Reading a Nanobody Interface on a Phosphopantetheine Attachment Domain

The target is a phosphopantetheine attachment site domain from Roseobacteraceae, a family that carries its cofactor on a conserved serine. The binder is a nanobody, which meets its target mainly through three loops, CDR1, CDR2 and CDR3. Everything below, structures and outcomes alike, is computed by a prediction model; no experiment has tested it.

Target sequence: MADTAQLAEKILEFLRDEIDDEDVALDAQTALFSDGLIDSFAMAGLIEFLEEETGKTIAQSDVVLENFDSIEKIVAFLSQD

Starting nanobody: QVQLVESGGGLVQAGGSLRLSCAASRRLSDYFDMAWFRQAPGKEREFVAKIMWVFGITTYGDSVKGRFTISRDKGKNTVYLQMDSLKPEDTAVYYCAALEYIRIGGRRVEKSYWGQGTQVTVSS

Predicted structure:
Amino acid sequence: MADTAQLAEKILEFLRDEIDDEDVALDAQTALFSDGLIDSFAMAGLIEFLEEETGKTIAQSDVVLENFDSIEKIVAFLSQD
Amino acid sequence: QVQLVESGGGLVQAGGSLRLSCAASRRLSDYFDMAWFRQAPGKEREFVAKIMWVFGITTYGDSVKGRFTISRDKGKNTVYLQMDSLKPEDTAVYYCAALEYIRIGGRRVEKSYWGQGTQVTVSS
């Protein structure tokens, strides 16, 4: 349904706004939470953003690092049928 | 309204260990941090350790890094602080805090809840 490259780019823009630090290198493989780049405040916003962009509901049981610790993982998780 | 109840404080000899517990009176949201702070008489409150509730990711103050370990049990709404290699300088009242992040009117607001504290005394 959604173009994965477009979704990845939108997530990247959202995260750059949240981090507000030009010195942070951020790409699709960057560890977001395990390296401390994204806090609980940003996490709550990210979930809301993802649900709005995809129209999907994200179950709390799916909110795990395997699914969310990089843009690549988030896109893979949200692209499942 | 969340009540946080600390326990596990006491008197211990230098080099010893203590384990603090902090139980929340009800389940909080999944998007919050639990933290320990401490305050010695005449000093400012000092950050000790924090755990991101949803993922279990931990952060430590420089003075306790390598000696203290924060952990949590989601099923019991409880956070723990394992304190090893204790020093007289660790003597303080230890406070548990919950730091919940919410949106009000499109703005992010931090809401904090604090326990009443538990005394830790490390004798030389």
């Amino acid at each position: 349904m959604a173009d994965t490259a477009q979704l990845a780019e939108k997530i990247l823009e959202f995260l750059r706004d949240e981090i507000d630090d030009e010195d942070v290198a951020l790409d699709a493989q960057t560890a977001l939470f395990s390296d401390g780049l994204i806090d609980s405040f940003a996490m709550a916003g990210l979930i809301e953003f993802l649900e709005e962009e995809t129209g999907k509901t994200i179950a709390q049981s799916d909110v795990v690092l395997e699914n969310f610790d990089s843009i690549e993982k988030i896109v893979a998780f949200l692209s499942q049928d | 309204q969340v009540q946080l109840v600390e326990s596990g404080g006491g008197l211990v000899q230098a080099g010893g260990s203590l384990r603090l517990s902090c139980a929340a009176s009800r389940r909080l949201s999944d998007y919050f941090d639990m933290a320990w702070f401490r305050q010695a008489p005449g000093k400012e409150r000092e950050f000790v350790a924090k755990i991101m509730w949803v993922f279990g990711i931990t952060t430590y103050g420089d003075s306790v890094k390598g000696r203290f370990t924060i952990s949590r049990d989601k099923g019991k709404n409880t956070v723990y602080l394992q304190m090893d290699s204790l020093k007289p300088e660790d003597t303080a009242v230890y406070y548990c805090a919950a730091l919940e992040y919410i949106r009000i009117g499109g703005r992010r607001v931090e809401k904090s809840y604090w326990g009443q504290g538990t005394q830790v005394t490390v004798s030389s």

Residues are numbered sequentially along each chain. The site poses a mixed chemical problem. Greasy target side chains (Phe33, Phe41, Met43, Val63, Leu65) sit among acidic ones (Glu18, Asp35, Asp39, Glu48) and polar ones (Ser40, Gln60). A binder must cover the first group without ignoring the others. Each trial below makes one edit to the parent sequence, the best design so far.

Trial 1. In CDR2, the binder's Ile57 rests against target Phe33. What does Ile57Val do, trimming the side chain but keeping it greasy?
Result: The edit performs on a par with the parent sequence in silico, and the parent stays. Val57 still covers Phe33 and also reaches Ser34. One greasy side chain has replaced another, which probably explains the small effect.

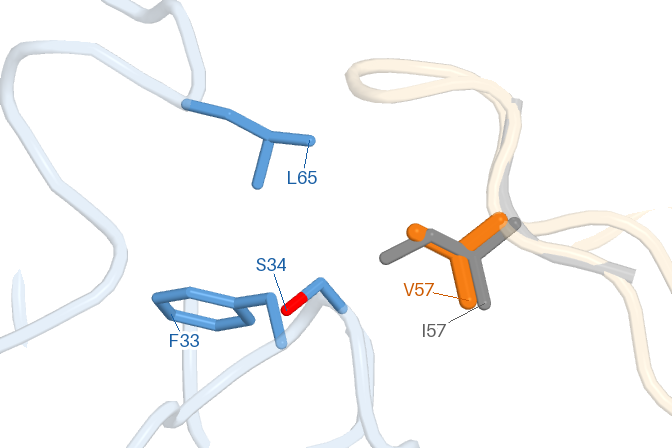
Close-up of Ile57Val, with the old side chain in gray, the new one in orange and target residues Phe33, Ser34 and Leu65 in blue. Each close-up shows one of several predicted models, with close polar atoms joined by dashes; the text counts only contacts that most of the models share.

Trial 2. The parent still has Ile57 against Phe33. What if the edit is Ile57Thr, similar in size to valine but with a hydroxyl?
Result: This version outperforms the parent in silico and becomes the new parent sequence. Thr57 hydrogen-bonds to the backbone of Phe33 and lies against Phe33, Ser34 and Leu65. Valine brought the same changes elsewhere in the interface without a gain, so the hydroxyl's hydrogen bond is the likelier reason.

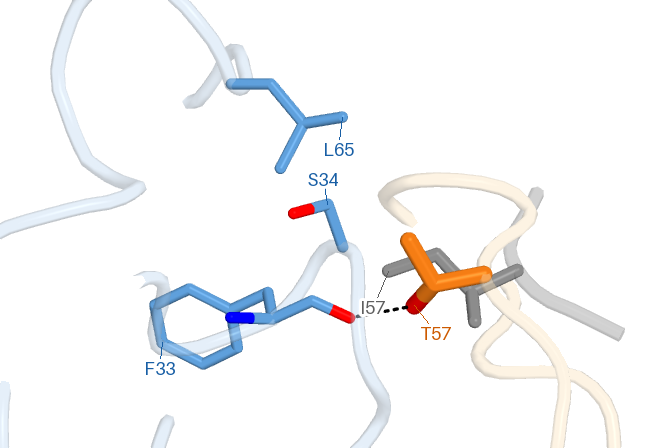
Close-up of Ile57Thr with target residues Phe33, Ser34 and Leu65.

Trial 3. Met52, also in CDR2, lies over target Phe33, Ser40 and Met43. Can a shorter, more polar residue serve there, as in Met52Thr?
Result: It underperforms the parent by a wide margin in silico, and the parent stays. The model no longer places the binder with confidence, so there are no new contacts to interpret. Losing a long, greasy side chain may be the cause.

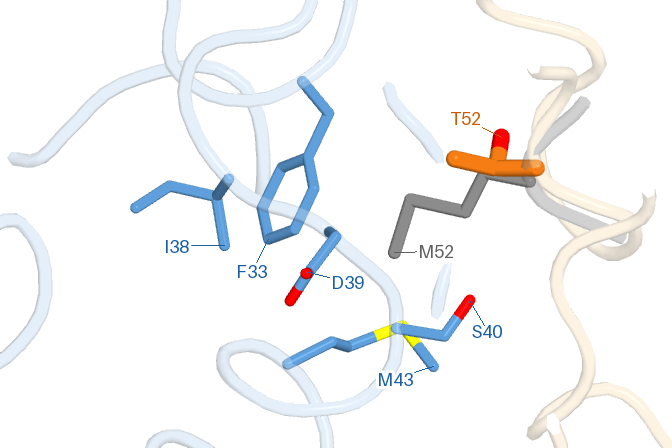
Close-up of Met52Thr with target residues Phe33, Ile38, Asp39, Ser40 and Met43.

Trial 4. In CDR3, Arg108 forms a salt bridge with target Glu18, hydrogen-bonds to the backbone of Phe41, and touches Phe41 and Gly45. What follows from Arg108Asn, which is polar but uncharged?
Result: In silico the edit underperforms, so the parent is kept. Asn108 touches only Phe41, although the binder's Arg103 now also lies against Glu48. The shorter, neutral side chain cannot replace the salt bridge, a plausible reason for the loss.

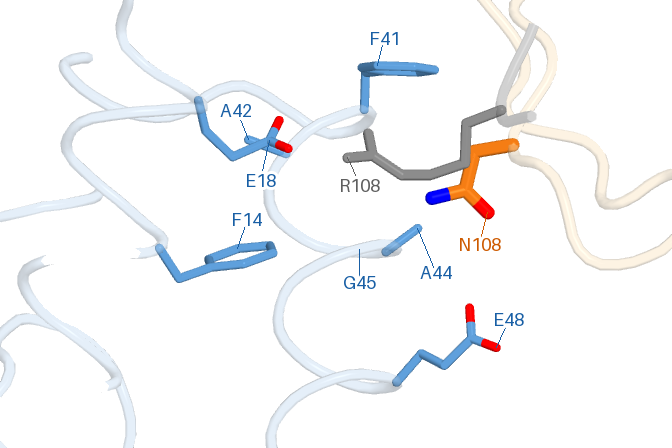
Close-up of Arg108Asn with target residues Glu18, Phe41, Ala44, Gly45 and Glu48 among those drawn.

Trial 5. Would grease do at the same position? Arg108Leu gives up the charge but offers a hydrophobic side chain to Phe41.
Result: Again the edit underperforms the parent in silico and is dropped. Leu108 covers Phe41 and Ala44, but the salt bridge and the backbone hydrogen bond are gone. Added greasy contact apparently does not make up for them.

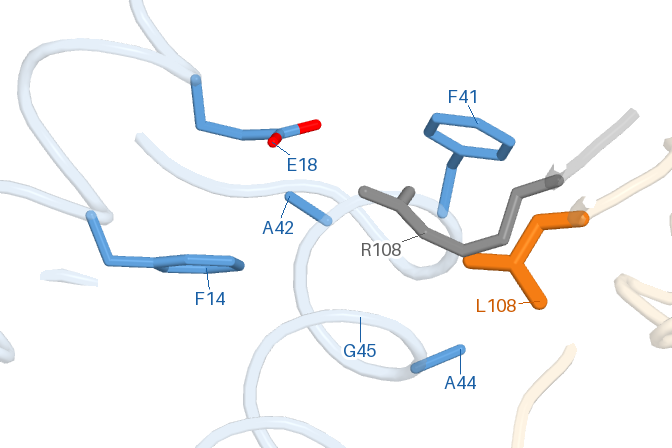
Close-up of Arg108Leu with target residues Glu18, Phe41, Ala44 and Gly45 among those drawn.

Trial 6. Back in CDR2, Met52 still covers Phe33, Ser40 and Met43. Could a large aromatic ring do the job, as in Met52Tyr?
Result: The parent holds its place, as this edit underperforms in silico. The model again gives no trustworthy placement, so the contacts cannot say why. Tyrosine's rigid bulk may suit the spot less well than flexible methionine.

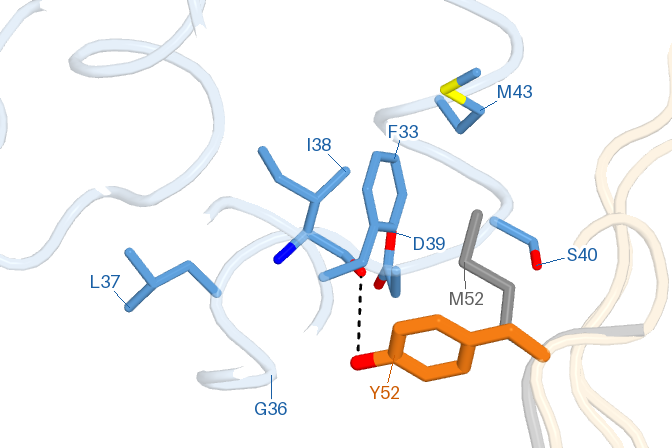
Close-up of Met52Tyr with target residues Phe33, Ile38, Asp39, Ser40 and Met43 among those drawn.

Trial 7. Glu110, in CDR3, only grazes target Phe41, with acidic Asp39 in the same region. What happens when its charge is reversed by Glu110Arg?
Result: The edit outperforms the parent in silico and is carried forward. Arg110 forms a salt bridge with Asp39 and lies against Phe41. Opposite charges attract, so this pairing probably helps, as may the removal of a negative charge from an acidic neighborhood.

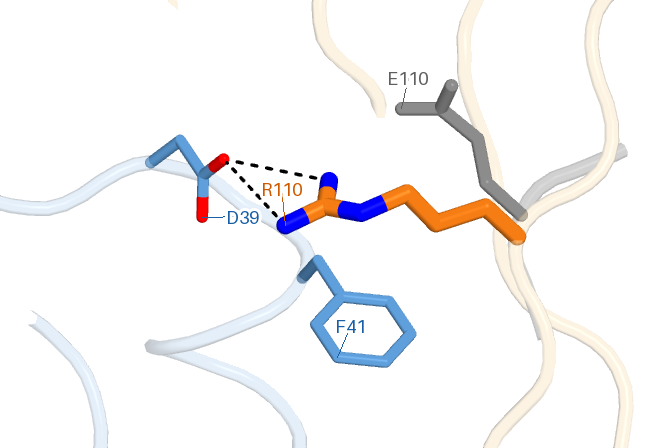
Close-up of Glu110Arg with target residues Asp39 and Phe41.

Trial 8. Phe32, in CDR1, contacts Ser40 through a hydrogen bond from its own backbone. Does its side chain matter, if Phe32Ser can leave that bond intact?
Result: Yes, it seems to: the edit underperforms in silico and the parent remains. The backbone bond survives, Tyr101 gains a hydrogen bond to Glu48, and Asp30 trades its packing against Gln60 for a hydrogen bond. These contacts do not explain the drop.

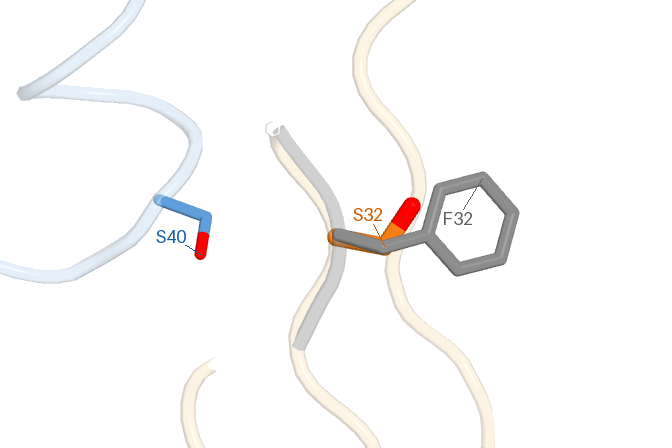
Close-up of Phe32Ser with target residue Ser40.

Trial 9. Tyr31, in CDR1, lies against target Met43, Ala44 and Ile47 and hydrogen-bonds to Gln60. How much does the hydroxyl count, if Tyr31Phe removes it and keeps the ring?
Result: Enough to notice, since the edit underperforms in silico and is set aside. Phe31 keeps all three greasy contacts but loses the hydrogen bond. Asp30 forms one to Gln60 instead, which evidently does not compensate.

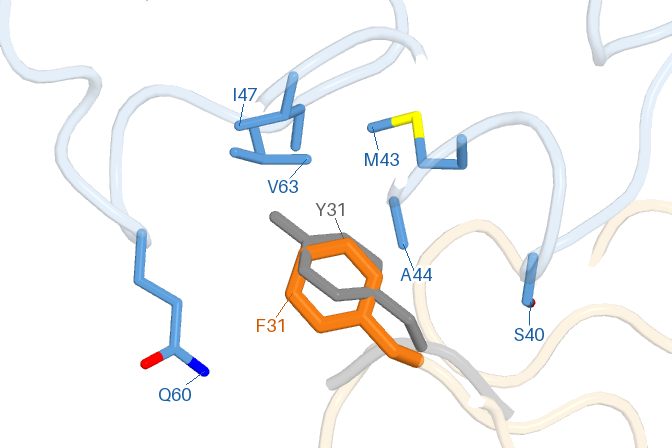
Close-up of Tyr31Phe with target residues Met43, Ala44, Ile47 and Gln60 among those drawn.

Trial 10. Arg108 still bridges to Glu18 and bonds to the Phe41 backbone, and now touches Phe41, Ala44 and Gly45. Does Arg108Met, long and flexible but uncharged, keep enough?
Result: The edit falls far short, strongly underperforming the parent in silico, and is not kept. Met108 lies against Glu48 instead, and Arg110 loses its salt bridge with Asp39. A neutral side chain beside acidic Glu48 is a poor exchange for a charge pair, which may explain part of the loss.

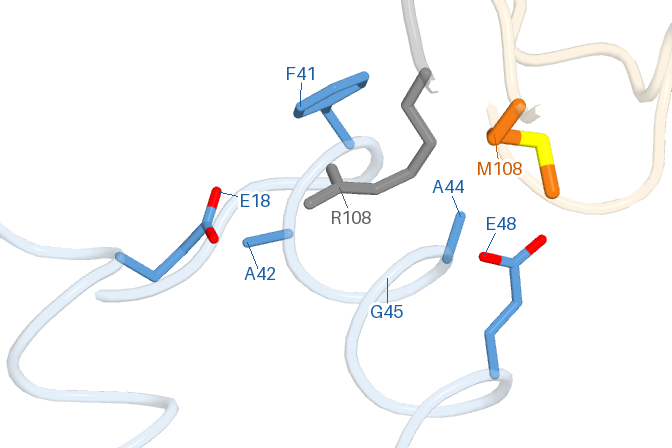
Close-up of Arg108Met with target residues Glu18, Phe41, Ala44, Gly45 and Glu48 among those drawn.

Trial 11. Met52 covers Phe33, Ser40 and Met43. Is greasiness alone enough, as Met52Val would test?
Result: Not by this prediction; the edit underperforms in silico and the parent stands. Val52 merely grazes Phe33, Ile38, Asp39 and Ser40, and Thr57 loses its hydrogen bond to the Phe33 backbone. Valine is probably too short to fill methionine's place.

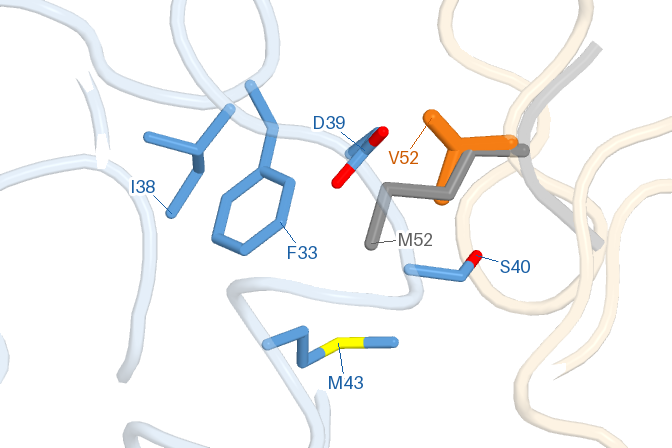
Close-up of Met52Val with target residues Phe33, Ile38, Asp39, Ser40 and Met43.

Trial 12. Asp33, in CDR1, hydrogen-bonds to both the side chain and the backbone of Ser40, yet sits near the like charge of Asp39. Does Asp33Gln, which removes that charge, improve matters?
Result: It underperforms the parent by a large margin in silico, so Asp33 stays. Gln33 only skims Asp39 and Ser40, and Tyr31 loses its contact with Ile47 and its bond to Gln60. The lost hydrogen bonds to Ser40 likely outweigh any relief from repulsion.

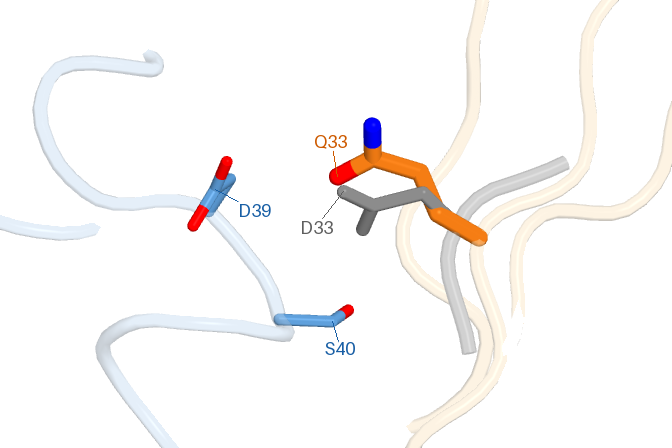
Close-up of Asp33Gln with target residues Asp39 and Ser40.

Trial 13. Arg110 pairs with Asp39 and rests against Phe41. What remains if Arg110Gln keeps a polar side chain but drops the charge?
Result: Far less than before: the edit strongly underperforms in silico and is rejected. Gln110 still touches Phe41, but the salt bridge is gone. New contacts from Tyr101 and Arg103 to Glu48 do not rescue the design, so the charge itself probably matters.

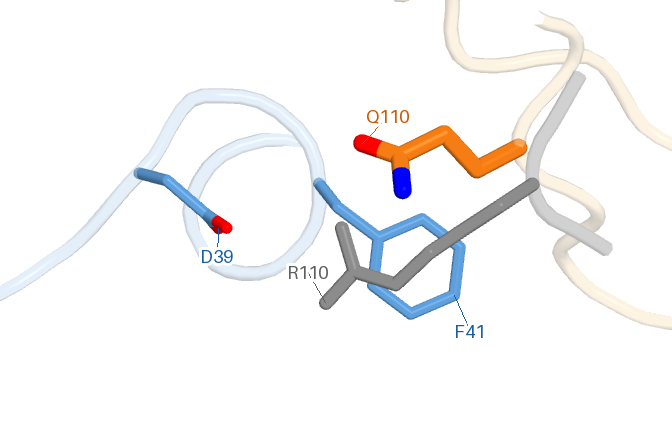
Close-up of Arg110Gln with target residues Asp39 and Phe41.

Trial 14. Tyr101, in CDR3, lies against Phe41 and Ala44. What is the effect of Tyr101Gly, which removes the side chain altogether?
Result: The edit outperforms the parent in silico and becomes the new parent sequence. Gly101 only grazes Phe41. Arg110 now bridges to Glu18 as well as Asp39, while Arg108 gives up its own bridge to Glu18. Perhaps the smaller residue leaves room for this rearrangement, though the contacts do not prove it.

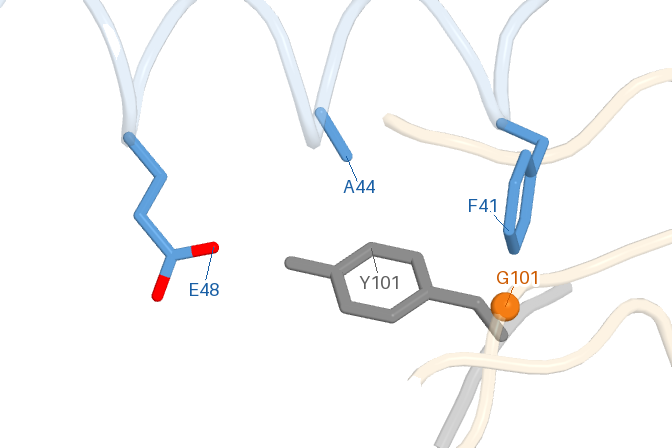
Close-up of Tyr101Gly with target residues Phe41, Ala44 and Glu48.

Trial 15. Asp30, in CDR1, hydrogen-bonds to Gln60 and lies against it. Is that contact needed, if Asp30Ala takes it away?
Result: The edit roughly equals the parent in silico, and the parent is retained. Ala30 just grazes Gln60. The polar contact seems to add little, perhaps because Tyr31 also bonds to Gln60.

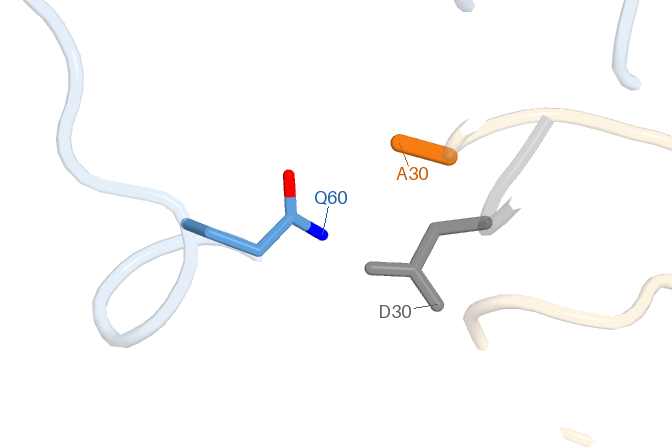
Close-up of Asp30Ala with target residue Gln60.

Trial 16. Met52 still covers Phe33, Ser40 and Met43. Can Met52Gln, similar in length but polar, take over?
Result: It underperforms by a wide margin in silico, and the parent sequence stands. Gln52 hydrogen-bonds to the backbone of Ile38 but loses the contacts methionine made, and Thr57 no longer lies against Phe33. A polar side chain appears to suit this greasy spot poorly.

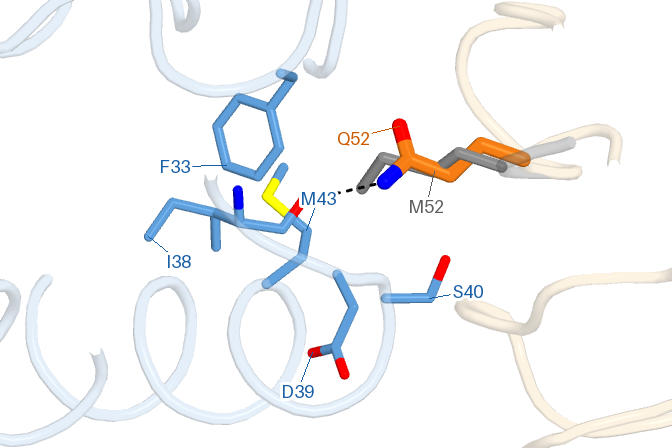
Close-up of Met52Gln with target residues Phe33, Ile38, Asp39, Ser40 and Met43.

The best design is therefore the parent from trial 14, carrying Ile57Thr, Glu110Arg and Tyr101Gly. It far outperforms the starting nanobody in silico, and the model is moderately confident of its interface.

Final nanobody: QVQLVESGGGLVQAGGSLRLSCAASRRLSDYFDMAWFRQAPGKEREFVAKIMWVFGTTTYGDSVKGRFTISRDKGKNTVYLQMDSLKPEDTAVYYCAALEGIRIGGRRVRKSYWGQGTQVTVSS

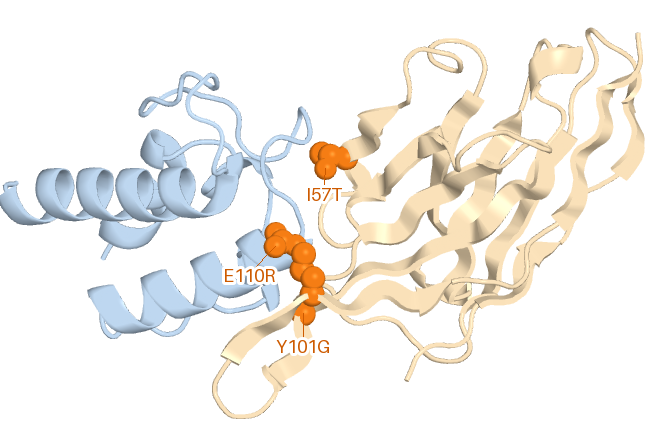
The whole final complex, with the target in pale blue, the binder in pale orange and the side chains that differ from the start as orange spheres.

What does this target want from a binder? The predictions favor a greasy, flexible side chain at position 52, over Phe33 and Met43: methionine beats threonine, tyrosine, valine and glutamine. Position 57 favors a small side chain that also hydrogen-bonds to the Phe33 backbone, as threonine does. In CDR1, they favor Asp33 on Ser40 despite nearby Asp39, and Tyr31 with both its ring and its hydroxyl. Phe32 is also worth keeping, for reasons the contacts leave open, whereas position 30 tolerates alanine.

In CDR3, the acidic residues call for positive charge. Arginine at 110 is preferred to glutamate and glutamine, and pairs with Asp39 and, in the final model, Glu18. Arginine at 108 is preferred to asparagine, leucine and methionine, but those edits were tried while it still bridged to Glu18, so its value beside Gly101 is less certain. At 101, glycine is favored over tyrosine, the only comparison made there. The things to avoid are neutral replacements for these arginines, short or polar ones for Met52, and the assumption that more contact always means a better predicted binder.